The target is a bacterial thiamine pyrophosphate enzyme N-terminal TPP-binding domain-containing protein.

Target sequence: MEWLKEHKENARKFSAALKKEGFNFFTGVPCSLLGALIEDLSKKKGACYIPAVREDAAFGTAGGAYLAGKLPAVLIQNSGLGYSLNVLTSFNLIYKIPVLCIVGFRGHGPDAPEHLVMGKSCLKILEDVGIGTMVPEKETLNEALARAKKVMTEKKEPFAIFIKKGIFGA

Starting binder, an 83-residue minibinder: NPQRELFKGVDADEFFRNARKAYAEHGFEGNFALLDDLEDVYDSDLSAEEVSEILDKKMDEADNPLSVGVLQFFAHLVLAKKQ

Modelled complex:
């Protein structure tokens, strides 16, 4: 139970940092590694998170939010990047519509078999199509966020922050 | 309603203006008719059911990723307004 309190505190701090940087539209598909973060963003009085049916719809909705003057983030599991790659390459990169991808990093180390291929490959896949990535520790989350914000602002590109097991969820 | 809270304060005019700019910058001026239709829907007295039918049809006809993203966001925006 000590780790559950730590996950919630990490999520509270990062949620506050996201909002301080101006992120004000959150969507995505549930991921256990992001559980405490999704919970914090879904608080009744401050609800600024809308779940999506699937990852491509999350990125489409986030892109429209950007056109509406919002600064969007999409919360997904890394296995969902394969489903999202078409939108990221054919929509976000081409039309210069930035989005922050907050990615639960499954298959980074021991994990269920269905996560092992994307766990090994997902960083290279994103880098090969020109999407910047970082894999912070809990202590360097704010550095990663500042880097992402800089890339999104200056280049109008998506950027992905990969969240390791144990930061916001098991 | 979480959708209503999330879309609180969204400036629909800014959304449509920026969408037109995106279409123009990428050579999709023919899609301005879509945005005109969506503005009419947004300003209309149509029910949520009528809006949903129109948006489903527009989504079936969409032929580029920018229009798909515009429609996906607009669906949330307009349905939140009509609640």
């Amino acid at each position: 139970m000590e780790w559950l309190k730590e996950h919630k505190e990490n999520a509270r701090k990062f949620s506050a940092a996201l909002k301080k940087e101006g992120f004000n539209f959150f969507t995505g598909v549930p991921c256990s590694l992001l559980g405490a973060l999704i919970e914090d963003l879904s608080k009744k009085k401050g609800a600024c998170y809308i779940p999506a049916v699937r990852e491509d719809a999350a990125f489409g909705t986030a892109g429209g939010a950007y056109l509406a003057g919002k600064l969007p983030a999409v919360l997904i599991q890394n296995s969902g990047l394969g489903y999202s790659l078409n939108v990221l390459t054919s929509f976000n990169l081409i039309y210069k519509i930035p989005v922050l991808c907050i990615v639960g990093f499954r298959g980074h180390g021991p994990d269920a078999p269905e996560h092992l291929v994307m766990g090994k490959s997902c960083l290279k896949i994103l880098e090969d199509v020109g999407i910047g990535t970082m894999v912070p520790e809990k202590e360097t989350l704010n550095e990663a966020l500042a880097r992402a914000k800089k890339v999104m602002t200056e280049k109008k590109e998506p950027f992905a922050i990969f969240i390791k097991k144990g930061i916001f969820g098991a | 309603n979480p959708q209503r809270e999330l879309f609180k304060g969204v400036d629909a005019d800014e959304f449509f203006r920026n969408a037109r700019k995106a279409y123009a910058e990428h050579g999709f001026e023919g899609n301005f008719a879509l945005l005109d239709d969506l503005e009419d829907v947004y300003d209309s007295d149509l029910s949520a059911e009528e809006v949903s039918e129109i948006l489903d049809k527009k989504m079936d006809e969409a032929d580029n990723p920018l229009s798909v993203g515009v429609l996906q966001f607009f669906a949330h925006l307009v349905l939140a307004k009509k609640q």

All structures and binding changes described here are computational predictions, not experimental observations.

## Variant 1: A19->Y

Swapping in A19->Y is predicted to give a far weaker binder than the reference, the best design so far, which for now is the starting sequence. A19, on binder helix 2, only grazes target L67. Tyrosine leans against that leucine, and hydrogen bonds appear elsewhere, but binder Q72 loses target G60. I suspect the ring needs more room than it has and shifts the binder. Alanine stays.

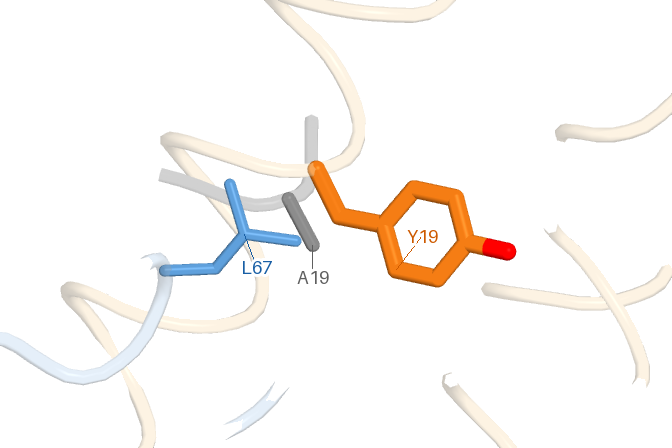
A19->Y beside target L67, with the old side chain in gray, the new one in orange and the target in blue. Each close-up shows one of several predicted models, with close polar atoms joined by dashes; the text follows the consensus of the predictions, so the two can differ.

## Variant 2: L6->K

Introduced into helix 1, L6->K lowers the computed affinity. Leucine sits against target F25, C48 and I50, a hydrophobic patch on the strands. Lysine keeps C48 and hydrogen-bonds to the backbone of target Y49, but gives up F25 and I50, and binder Q3 loses I50 too. The polar bond apparently cannot repay the lost nonpolar contact, so the change is dropped.

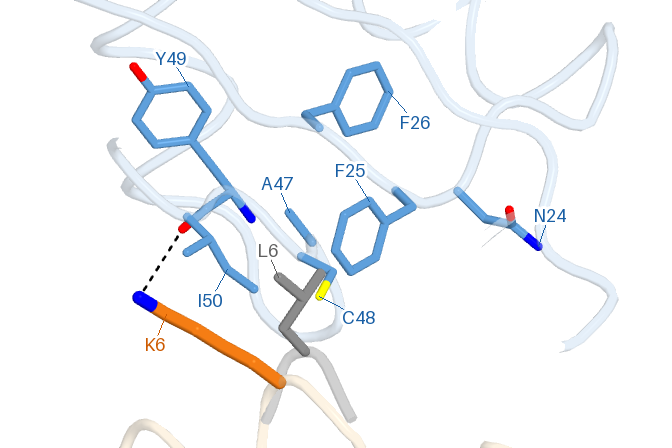
L6->K with target F25, C48, Y49 and I50.

## Variant 3: F15->V

My expectation is that F15->V weakens binding. From helix 2, phenylalanine spans G64, L67 and A68 on a target helix, where the small glycine and alanine leave space for a ring. Valine reaches only A68. New hydrogen bonds to the target backbone form elsewhere, but binder N18, Q72 and F73 each lose some packing. Hydrophobicity without reach seems insufficient, and F15 is retained.

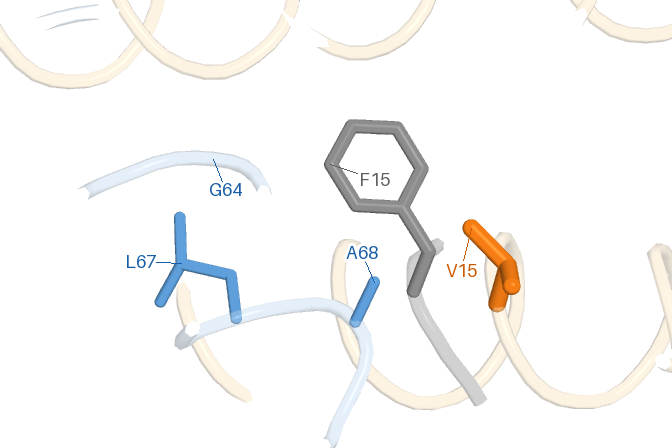
F15->V with target G64, L67 and A68.

## Variant 4: F73->N

In the prediction, F73->N leaves the binder holding the target far less tightly. F73, on helix 5, covers target T61, G64, A65 and A68, sharing a helical face with binder F15. With asparagine the complex cannot be placed reliably, so I cannot describe new contacts. The likely problem is that a small polar amide cannot replace a broad ring over this surface. F73 stays.

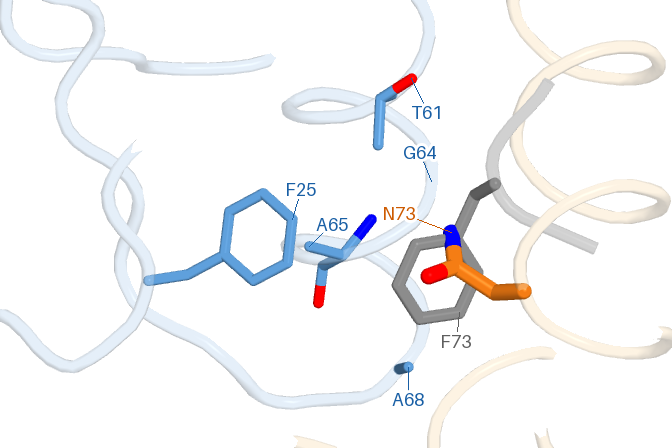
F73->N with target F25, T61, G64, A65 and A68.

## Variant 5: H26->N

Grafting H26->N onto the reference leaves its modelled grip about the same. Histidine, on helix 2, rests against target Y95, and asparagine does likewise. Since the smaller polar side chain serves about equally well, this contact does not appear to need a ring. The reference keeps histidine.

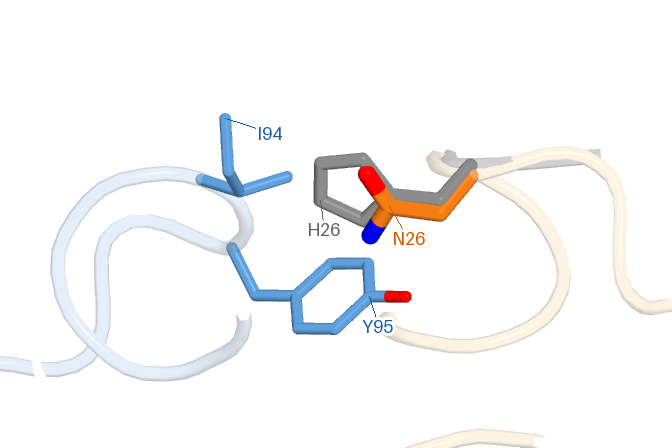
H26->N with target I94 and Y95.

## Variant 6: E14->H

Swapping in E14->H is expected to leave an about equally good binder. The glutamate on helix 2 skims target L67, A68 and G69, while histidine settles more definitely on A68. Neither the closer contact nor the loss of the negative charge yields a clear net benefit, perhaps because histidine is still rather polar for a methyl group's partner. The change is not kept.

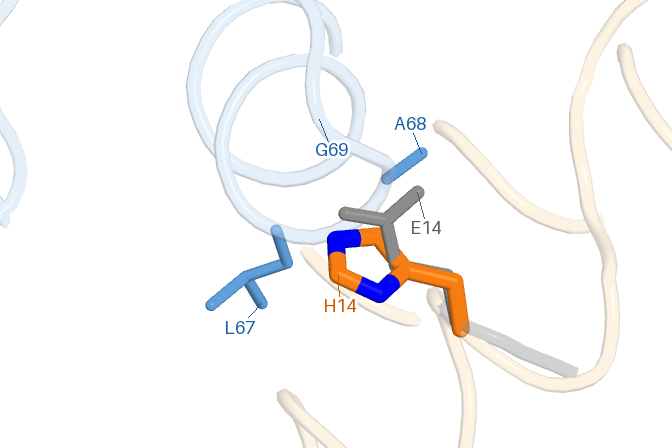
E14->H with target L67, A68 and G69.

## Variant 7: Q3->V

Introduced near the binder's N-terminus, Q3->V roughly conserves the predicted affinity. Glutamine lies against target I50 from helix 1, whereas valine makes no lasting contact with the target. Losing that touch at little cost suggests that it is peripheral. Q3 remains in the reference.

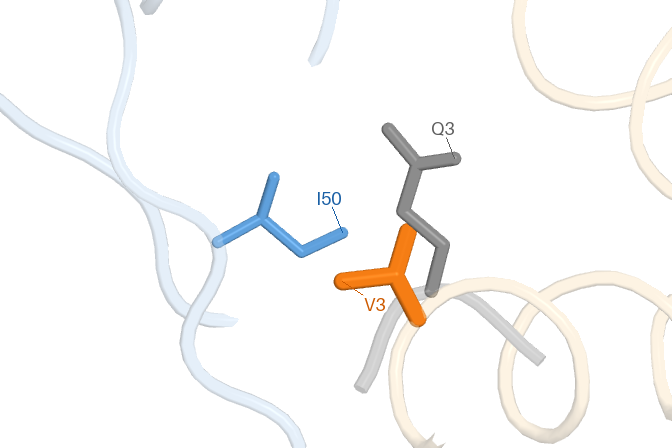
Q3->V with target I50.

## Variant 8: G69->N

My reading of the prediction is that G69->N weakens binding. Binder G69, on helix 5, lightly touches target G60, G64 and F91. Asparagine hydrogen-bonds to the backbone of G60 and G64 and meets target G63 and F91, but binder Q72 comes away from target A57 and G60. Facing glycines let helices approach closely, and a side chain may wedge them apart. Glycine stays.

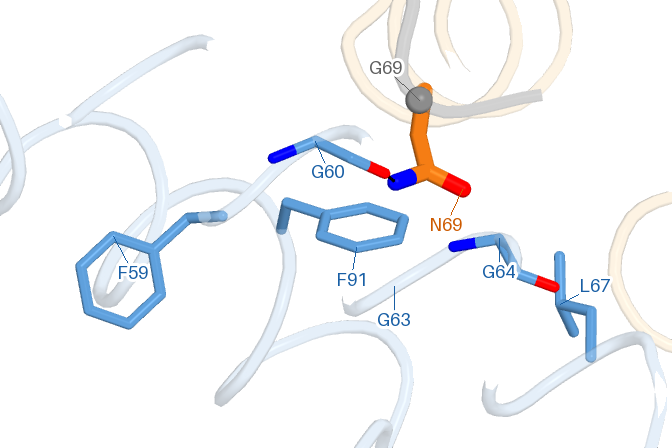
Binder G69->N with target G60, G63, G64 and F91.

## Variant 9: L6->F

As modelled, L6->F leaves the binder holding the target more tightly. Phenylalanine keeps leucine's contacts with target F25 and C48 and exchanges I50 for K70, in a target loop; elsewhere, binder F73 loses target T61. A ring can lie against both another aromatic and the aliphatic stem of a lysine, so it plausibly fills this patch better while keeping the nonpolar character that L6->K removed. This variant becomes the reference.

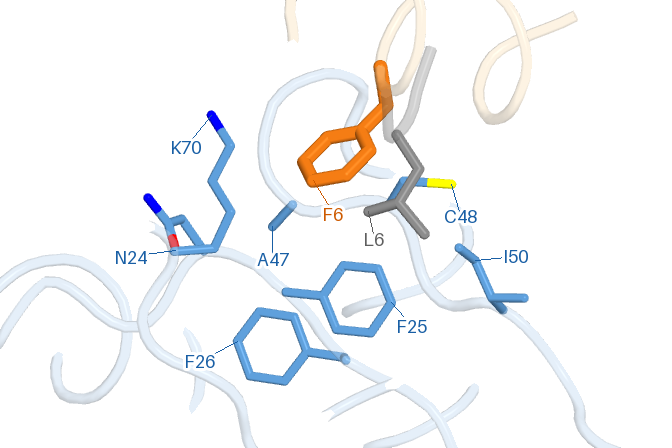
L6->F with target F25, C48, I50 and K70.

## Variant 10: E14->L

Grafting E14->L onto the reference improves its predicted grip. In the current reference, glutamate already sits against target A68, and leucine has the same partner. The difference therefore looks chemical: a hydrocarbon side chain covers an alanine methyl without the cost of partly desolvating a charge. That would also explain why polar histidine made little difference. L14 is carried forward alongside F6.

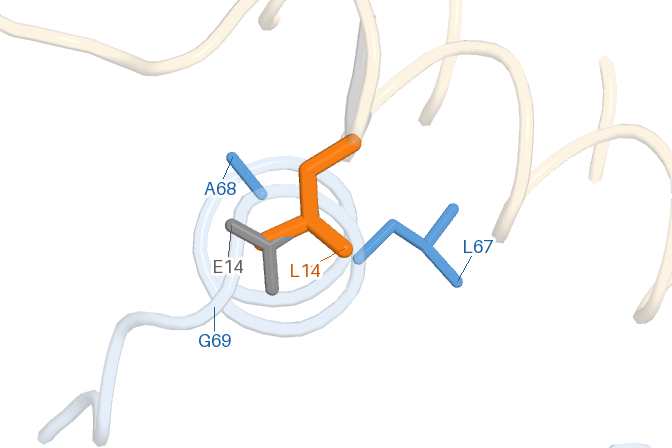
E14->L with target L67, A68 and G69.

## Variant 11: P2->R

Swapping in P2->R gives what is computed to be an about equally good binder. Proline, at the start of helix 1, has no persistent target partner. Arginine reaches out to hydrogen-bond with the backbone of target S42 and K43, and binder F73 regains target T61. Competition from water and the cost of ordering a long side chain may cancel the gain. Proline is retained.

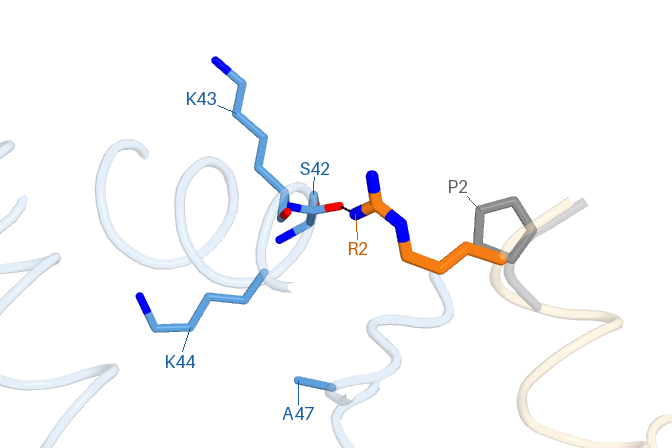
P2->R with target S42, K43, K44 and A47.

## Variant 12: A19->M

Introduced into helix 2, A19->M severely compromises the predicted affinity. Methionine presses on target L67, which alanine merely brushes, and binder L14 loses target A68. A flexible chain thus fares badly, as the rigid tyrosine ring did, which points to size as the problem. There seems to be little room here, and the reference keeps A19.

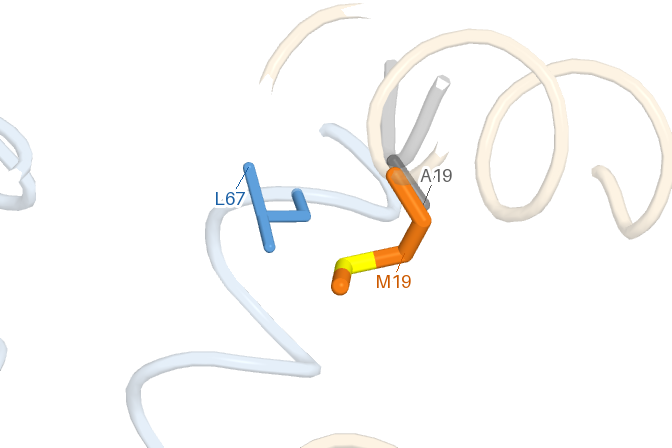
A19->M with target L67.

## Variant 13: N18->G

I expect N18->G to weaken binding. From helix 2, asparagine both lies against target L67 and hydrogen-bonds to its backbone. Glycine loses the bond and retains only a glancing contact. Those losses could account for the result, although glycine's low helix propensity may contribute as well. N18 stays.

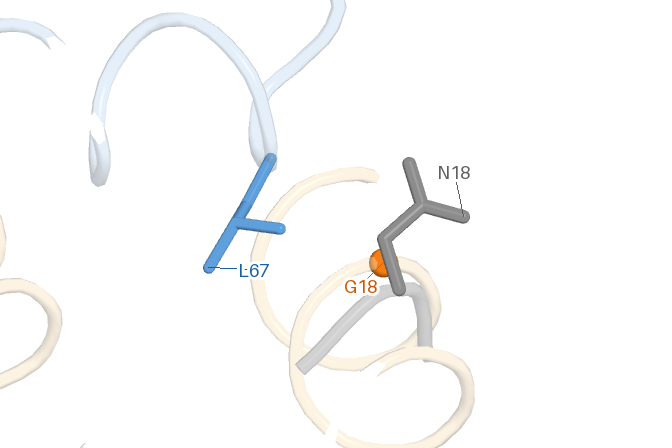
N18->G with target L67.

## Variant 14: F28->L

By prediction, F28->L leaves the binder attached more tightly. Both side chains reach from helix 3 to target Y95, so the local contacts do not explain the gain. Elsewhere, binder F73 recovers target T61, but that also happened with P2->R without clear benefit. Perhaps the smaller leucine simply fits more comfortably beside the tyrosine. L28 joins F6 and L14 in the reference.

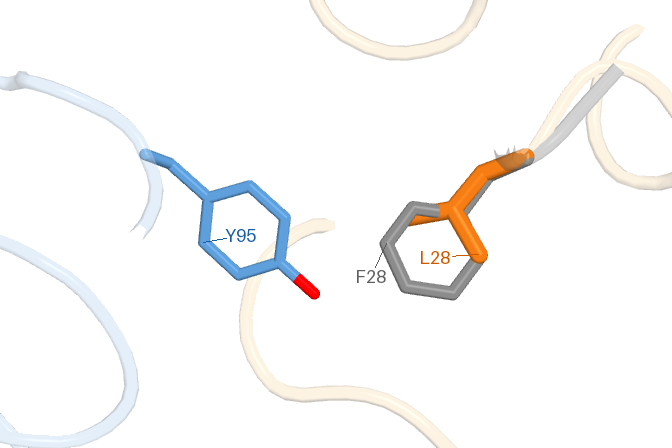
F28->L with target Y95.

## Variant 15: L66->M

Grafting L66->M onto the reference leaves its computed grip essentially unchanged. Leucine on helix 5 nestles against target F91 and Y95, and methionine does the same, while binder H26 adds a hydrogen bond to the Y95 backbone. These aromatics seem content with either medium-sized hydrophobic partner. The reference keeps leucine.

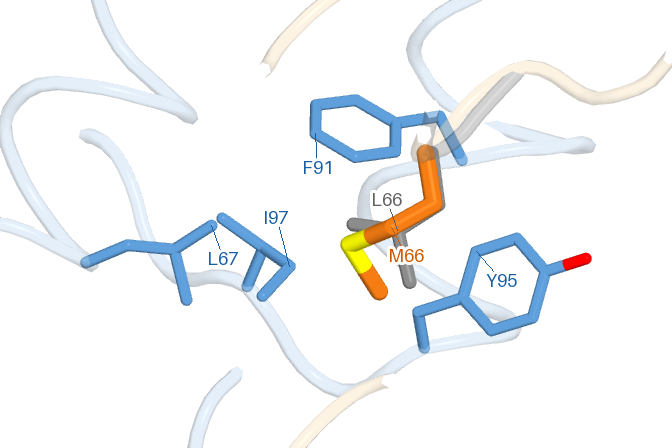
L66->M with target L67, F91, Y95 and I97.

## Variant 16: N64->L

Swapping in N64->L is predicted to leave the binder about as good as before. Binder N64 lies in a loop and only just reaches target Y95; leucine finds no stable target contact. Added hydrophobicity presumably buys nothing when it has no surface to cover. The change is not carried forward.

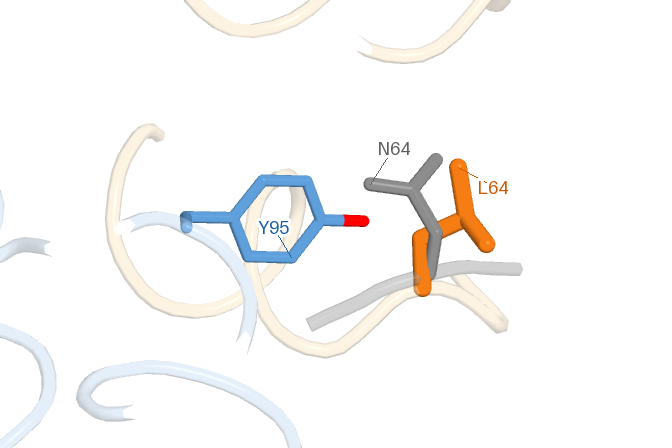
Binder N64->L with target Y95.

## Variant 17: F7->L

Introduced into helix 1, F7->L improves the modelled affinity. In the reference, F7 contacts target F25 and I50, whereas leucine only skims I50. Meanwhile binder F73 gains contact with target F25. My inference is that trimming position 7 lets the helix 5 ring settle against F25, so that less contact at one position allows a better fit overall. L7 enters the reference.

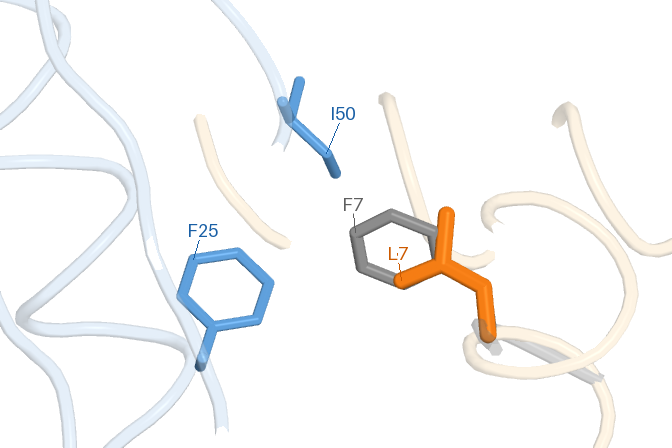
F7->L with target F25 and I50.

## Variant 18: G69->R

My expectation is that G69->R greatly weakens binding. Where the binder's glycine lightly meets target G60, G64 and F91, arginine lies against target V87 and F91. Contacts change over on helix 1 as well: binder Q3 loses target C48 and its hydrogen bond to Y49, and binder F6 trades target G46 for I50. As with asparagine, added bulk seems to disturb how the binder sits. Glycine is kept.

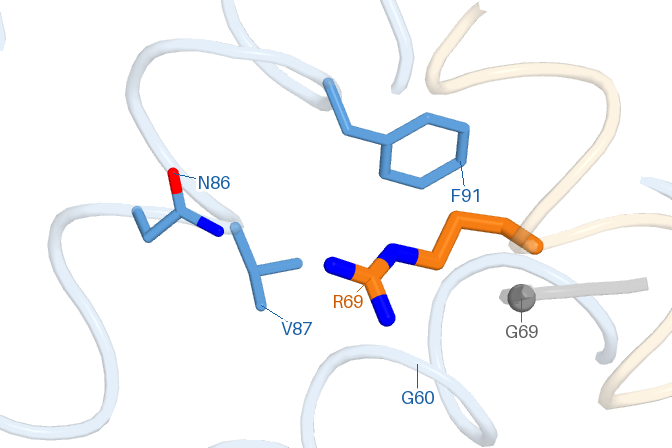
Binder G69->R with target G60, N86, V87 and F91.

## The final design and what the target favors

The best design combines L6->F/F7->L/E14->L/F28->L and is predicted to bind far better than the start.

Final sequence: NPQREFLKGVDADLFFRNARKAYAEHGLEGNFALLDDLEDVYDSDLSAEEVSEILDKKMDEADNPLSVGVLQFFAHLVLAKKQ

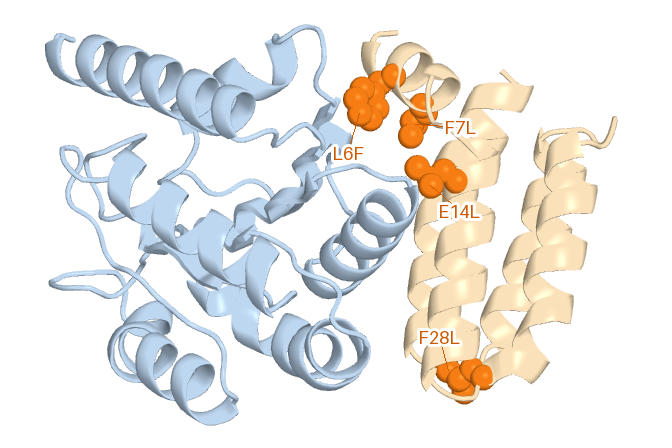
The whole final complex, with the target in pale blue, the binder in pale orange and the side chains that differ from the start as orange spheres.

The predictions favor a largely hydrophobic interface centered on the target helix that runs through G60, G64 and A68. Its small side chains suit broad rings at binder positions 15 and 73, with F73 also reaching target F25. Beside them, the preferred residues are leucine at 14, over target A68, and asparagine at 18, bonded to the backbone of target L67.

On one flank, target F25, C48 and K70 favor phenylalanine at binder position 6, with leucine next to it at 7. On the other, target Y95 favors leucine over phenylalanine at 28 and accepts leucine or methionine at 66. Binder P65, Q72 and H76 also touch the target, but no variant tests them. The changes tried at binder positions 2, 3, 26 and 64 make little difference.

The predictions argue against enlarging binder A19 or G69, putting lysine at 6, or cutting back F15, N18 or F73. Extra hydrogen bonds alone are no guarantee of better predicted binding. What is favored is nonpolar side chains sized to their sites, with small residues kept where the two proteins appear to leave little room.